# Reshaping an antibody against the RimM PRC barrel

The surface this antibody Fv covers is a patch of strands and loops, with hydrophobic side chains alongside charged and polar ones. It belongs to the PRC barrel domain of ribosome maturation factor RimM from Photobacterium profundum.

Target: GEEFYWRELYGMSVVTTEGYDLGKVTDILETGSNDVLVVKANLKDAFGQKERLIPFLDEQVIKSIDRTAQRIEVDWDPGF

Starting antibody: VH: QVQLQESGPGLVKPSETLSLTCTVSGFSISSYSLHWVRQAPGKGLEWLGVIKGPYGTIYNTPFTSRLTISVDTSKNQFSLKLSSVTAADTAVYYCARDKEGVFSHWGQGTLVTVSS VL: EIVLTQSPDFQSVTPKEKVTITCRASQSVDDYLHWYQQKPDQSPKLLIKHSDELVSGIPSRFSGSGSGTDFTLTINSLEAEDAATYYCQQSLRGLFTFGQGTKLEIK

However plausible, all structures and binding effects here are computed, not measured. Numbering runs sequentially along each chain. Each mutant is compared with the parent sequence, the best design so far, and only improvements carry forward.

## Heavy-chain K52L

Heavy-chain K52 hydrogen-bonds to the backbone of target L53 and rests against L53, P55 and F80. Can leucine replace it?

Result: The predicted effect is slightly positive, and K52L is kept. Leucine loses the hydrogen bond but still meets target P55 and F80, a nonpolar patch that probably prefers an uncharged neighbor.

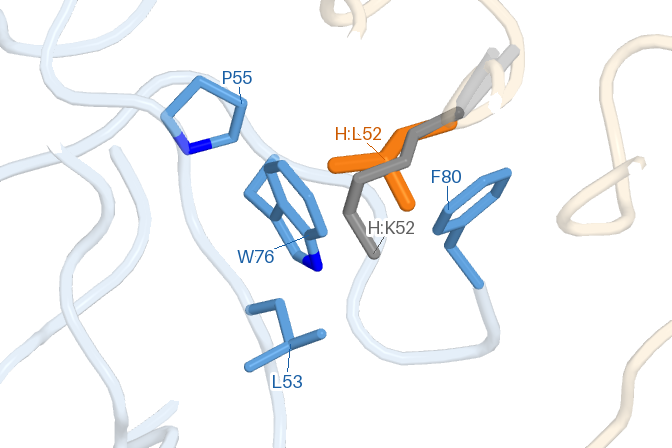
Heavy-chain K52L, old side chain gray and new orange, with target L53, P55, W76 and F80 in blue. Each close-up shows one of several predicted models, with close polar atoms joined by dashes; some don't hold up in repeat predictions, and the text doesn't count them.

## Light-chain Y32Q

Light-chain Y32 lies against target K50. What happens with glutamine?

Result: The predicted effect is neutral. Glutamine only grazes target K50, suggesting that the ring contributes little overall.

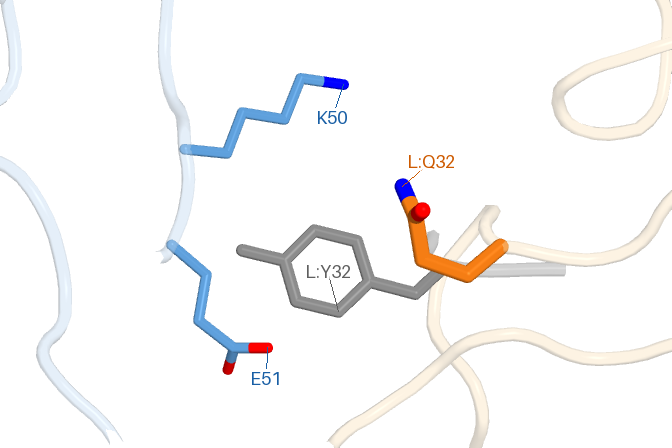
Light-chain Y32Q with target K50 and E51.

## Heavy-chain S31M + E100Y

Heavy-chain S31 brushes target F80, and heavy-chain E100 brushes target Q49. What do larger side chains do?

Result: Their predicted effect is negligible. Tyrosine contacts target Q49 and hydrogen-bonds to the F47 backbone, while methionine stays peripheral. Extra contacts need not improve a design.

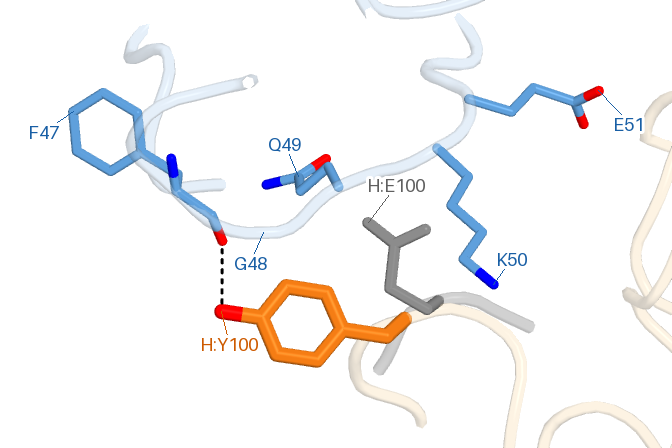
Heavy-chain E100Y with target F47 through E51.

## Heavy-chain Y55F + T57N + E100I + light-chain G94W

Heavy-chain Y55 contacts target W76 and F80 and hydrogen-bonds to the D77 backbone. Heavy-chain T57 skims target S33 and N34, heavy-chain E100 skims target Q49, and light-chain G94 lies near target L29, E51 and L53. How does this mutant fare?

Result: The predicted effect is strongly negative. The antibody can no longer be placed reliably on the target, and no single mutation can be blamed.

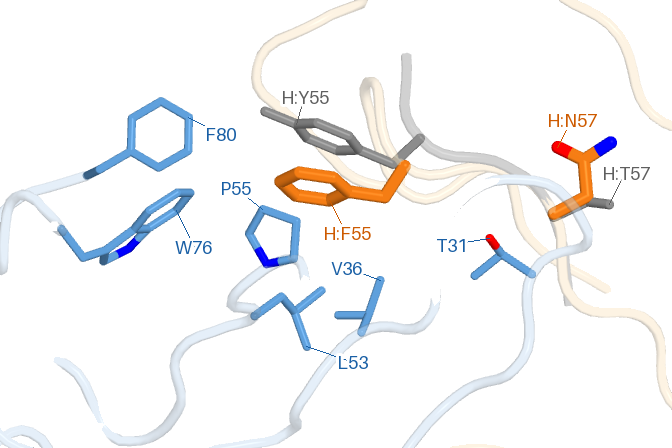
Heavy-chain Y55F + T57N, with the old binder overlaid on the new pose, near target T31, V36, L53, P55, W76 and F80.

## Light-chain Y32L

Light-chain Y32 still leans on target K50. How does leucine compare?

Result: Y32L has a positive predicted effect and joins the parent sequence. Leucine keeps the contact, perhaps fitting the lysine's hydrocarbon stem better than a ring or an amide does. Heavy-chain contacts also shift, so the cause may not be local.

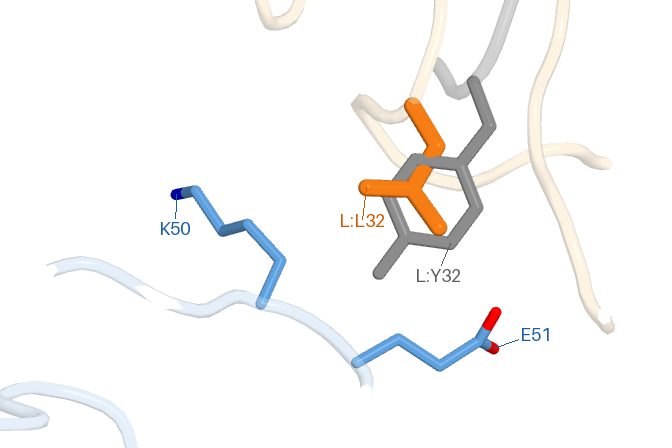
Light-chain Y32L with target K50 and E51.

## Light-chain D30W

Light-chain D30 scarcely reaches target K40. What does tryptophan change?

Result: The predicted effect is neutral. The ring lies against target K40, possibly trading charge attraction for packing of similar worth.

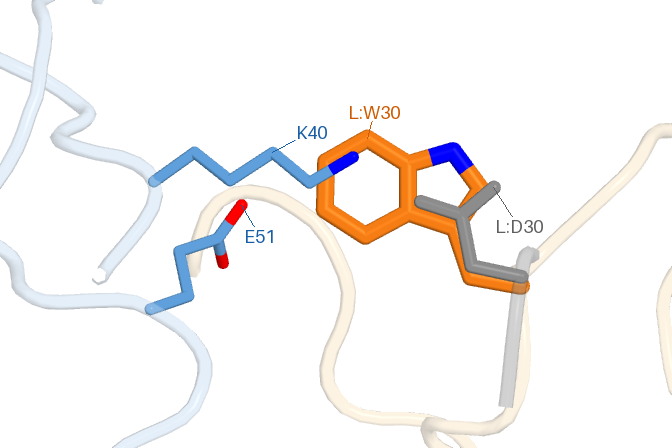
Light-chain D30W with target K40 and E51.

## Heavy-chain S33P + E100Q

Heavy-chain S33 grazes target F80, while heavy-chain E100 grazes target G48 and Q49. What if both change?

Result: The predicted effect is positive, and both carry forward. Proline settles against target F80, and glutamine hydrogen-bonds to the target backbone at F47 and G48. Either the nonpolar packing or the amide's ability to donate hydrogen bonds could be responsible.

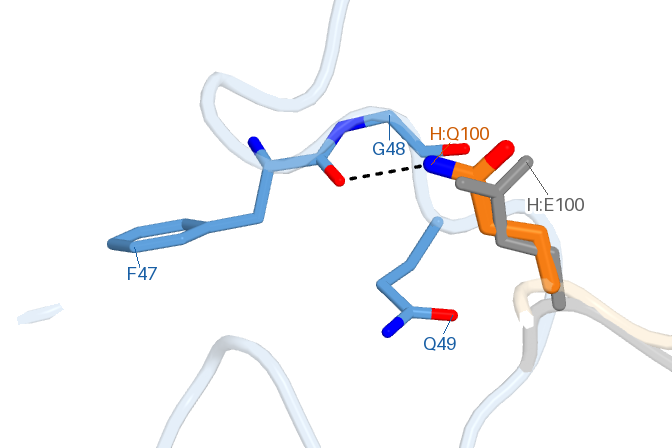
Heavy-chain E100Q with target F47, G48 and Q49.

## Heavy-chain P33M

Heavy-chain P33 sits against target F80. Does methionine suit this spot?

Result: Here the predicted effect is negative, so proline stays. Methionine contacts target L53 instead, suggesting that a compact, rigid residue beside F80 fits better.

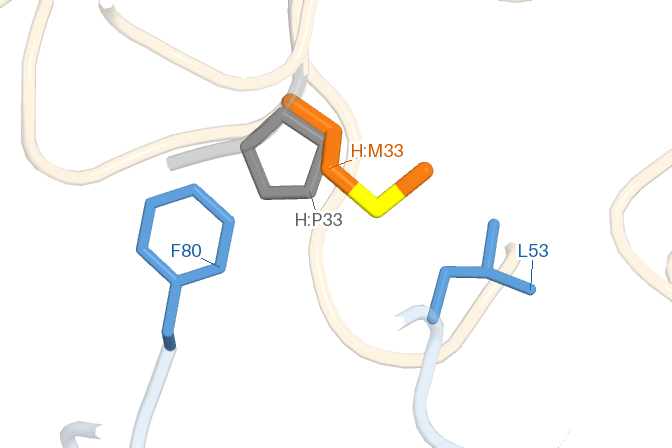
Heavy-chain P33M with target L53 and F80.

## Heavy-chain G56V + light-chain E53T

Neither heavy-chain G56 nor light-chain E53 touches the target consistently. Does mutating them matter?

Result: With a positive predicted effect, this mutant becomes the parent sequence. Valine nestles among target T31, N34, V36 and P55, while threonine makes no lasting contact. Filling that space is the likelier cause, though neither mutation is tested alone.

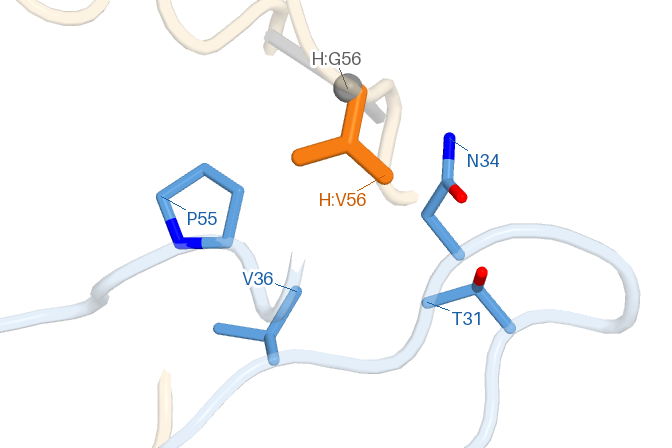
Heavy-chain G56V with target T31, N34, V36 and P55.

## Light-chain H50W

Light-chain H50 rests on target K50. What does a larger ring do?

Result: Its predicted effect is slightly negative. Tryptophan keeps that contact, but the heavy chain loses packing against target G48 and Q60, perhaps because the bulk nudges the antibody.

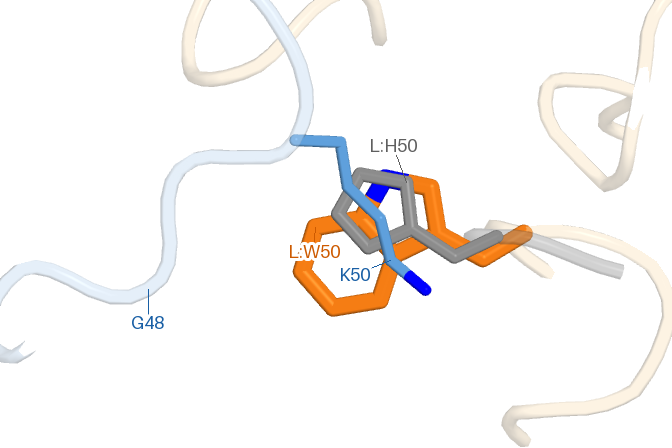
Light-chain H50W with target G48 and K50.

## Heavy-chain S31G + light-chain L32F

Heavy-chain S31 skims target F80, and light-chain L32 contacts target K50 and E51. How do glycine and phenylalanine compare?

Result: The pair's predicted effect is negative. Both positions keep their partners, but heavy-chain Q100 loses its hydrogen bond to target F47. A poorer aromatic fit would agree with leucine's advantage over tyrosine, although glycine may contribute.

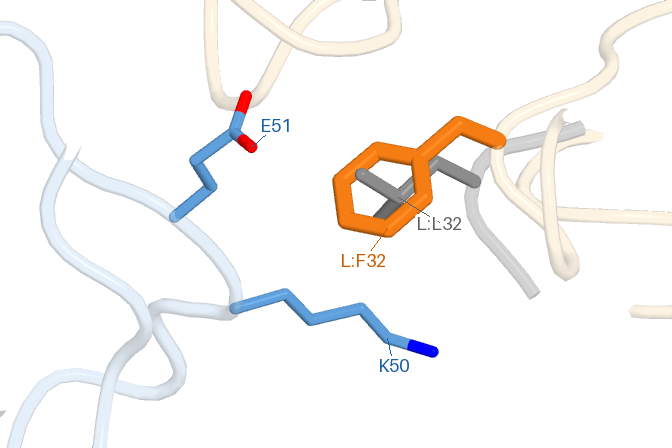
Light-chain L32F with target K50 and E51.

## Heavy-chain Y32S

Heavy-chain Y32 makes only glancing contact with target F80. What follows from shrinking it?

Result: The predicted effect is positive, and serine is retained. It too only grazes target F80, while heavy-chain K99 regains a hydrogen bond to the target G79 backbone. Serine's own contacts do not explain the gain.

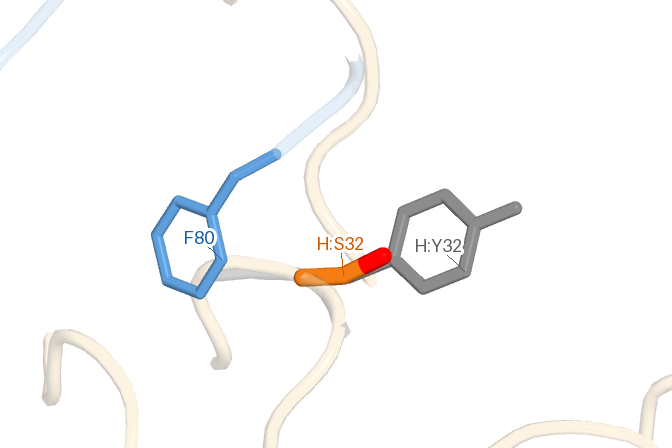
Heavy-chain Y32S with target F80.

## Light-chain F96Y

Light-chain F96 has no lasting target contact. Does adding a hydroxyl register?

Result: The predicted effect is negligible, probably because tyrosine does not engage the target either.

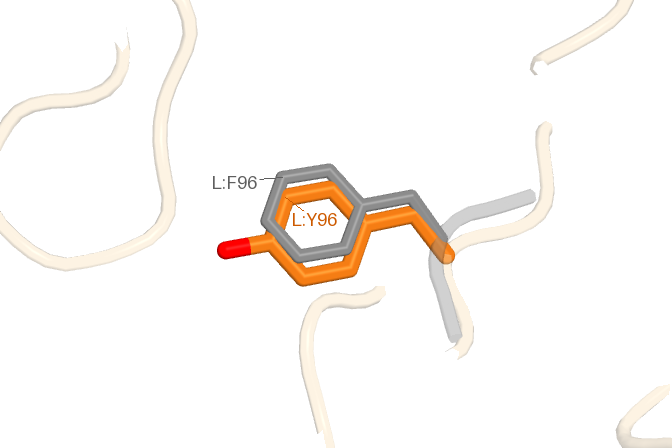
Light-chain F96Y, with no target residue close enough to draw.

## Heavy-chain G53L + Q100N

Heavy-chain G53 brushes target F80, while heavy-chain Q100 touches target G48 and hydrogen-bonds to the F47 backbone. What if one grows and the other shortens?

Result: Overall, the predicted effect is neutral. Leucine reaches target P55 and W76, and asparagine hydrogen-bonds to target Q49. Heavy-chain L52 and Y55 lose some packing, so gains and losses may cancel.

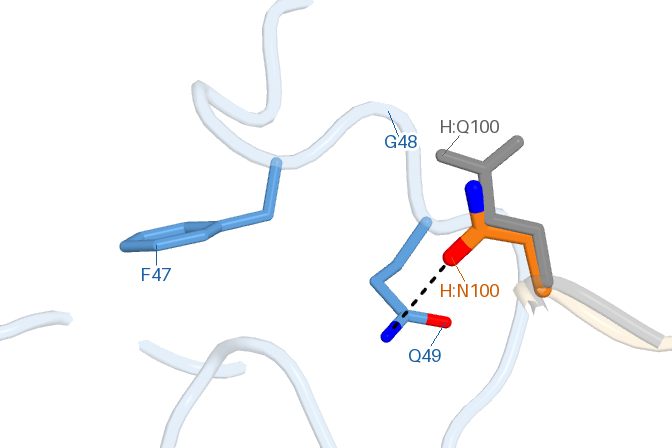
Heavy-chain Q100N with target F47, G48 and Q49.

## Heavy-chain T57A + S104A + light-chain L92F + L95R

Heavy-chain T57 grazes target T31, and light-chain L92 grazes target E51. Heavy-chain S104 and light-chain L95 lack consistent target contacts. What does changing them together do?

Result: A slightly positive predicted effect carries all four forward. None makes firm contact, but heavy-chain Y55 gains a backbone hydrogen bond to target N34, and light-chain D30 a salt bridge to target K40. The benefit may be indirect.

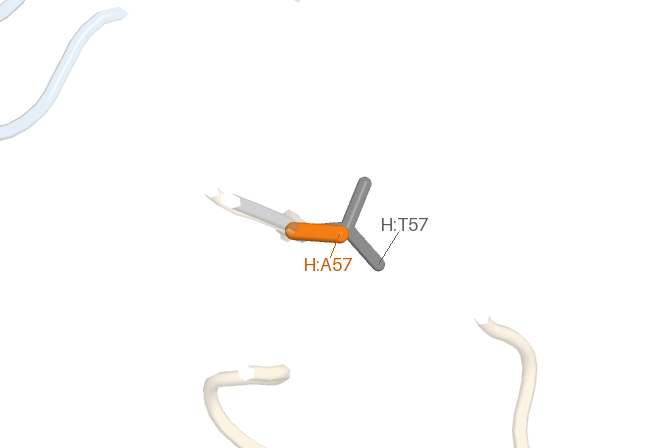
Heavy-chain T57A, with no target residue close enough to draw.

## Heavy-chain S31N + light-chain R93K

Heavy-chain S31 skims target G79 and F80. Light-chain R93 forms a salt bridge with target D27, lies against T26 and V38, and hydrogen-bonds through its backbone to E51. How do asparagine and lysine fare?

Result: Their predicted effect is neutral. Asparagine stays peripheral, while lysine loses the salt bridge and the target T26 contact but keeps the rest, so the bridge seems dispensable.

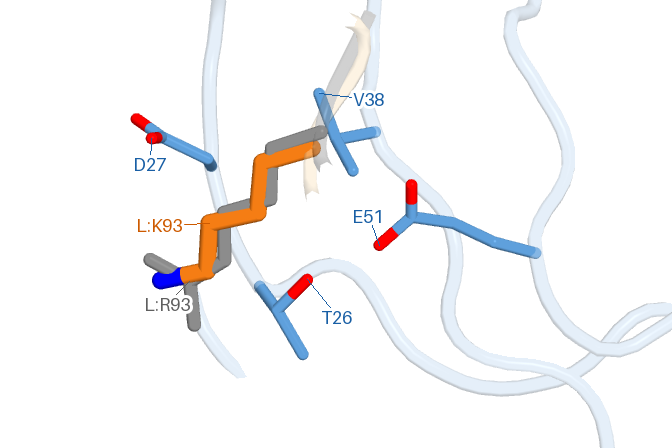
Light-chain R93K with target T26, D27, V38 and E51.

## The final design

The best design is the parent sequence completed by heavy-chain T57A + S104A + light-chain L92F + L95R. Relative to the start, the predicted effect of all retained mutations is strongly positive.

Final antibody: VH: QVQLQESGPGLVKPSETLSLTCTVSGFSISSSPLHWVRQAPGKGLEWLGVILGPYVAIYNTPFTSRLTISVDTSKNQFSLKLSSVTAADTAVYYCARDKQGVFAHWGQGTLVTVSS VL: EIVLTQSPDFQSVTPKEKVTITCRASQSVDDLLHWYQQKPDQSPKLLIKHSDTLVSGIPSRFSGSGSGTDFTLTINSLEAEDAATYYCQQSFRGRFTFGQGTKLEIK

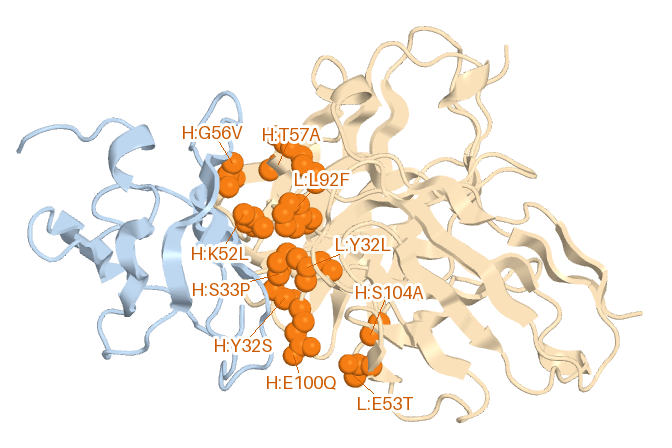
The final complex, target pale blue and antibody pale orange, with side chains that differ from the start as orange spheres.

## What this target wants

The predictions favor nonpolar coverage of target V36, L53, P55, W76 and F80. The heavy chain supplies it through compact P33, aliphatic L52, V56 and I58, and aromatic Y55. Heavy-chain K99 and Q100 add hydrogen bonds to target loop backbones, though glutamine is not the only residue tolerated.

On the charged side, the predictions favor aliphatic light-chain L32 against target K50 and E51. Acidic light-chain D30 and D31 pair with target K40 and K50, and light-chain position 93 accepts either long basic side chain near target D27.

They discourage methionine at heavy-chain 33, probably aromatic rings at light-chain 32 and, mildly, tryptophan at light-chain 50. The combination most strongly disfavored is heavy-chain Y55F + T57N + E100I + light-chain G94W.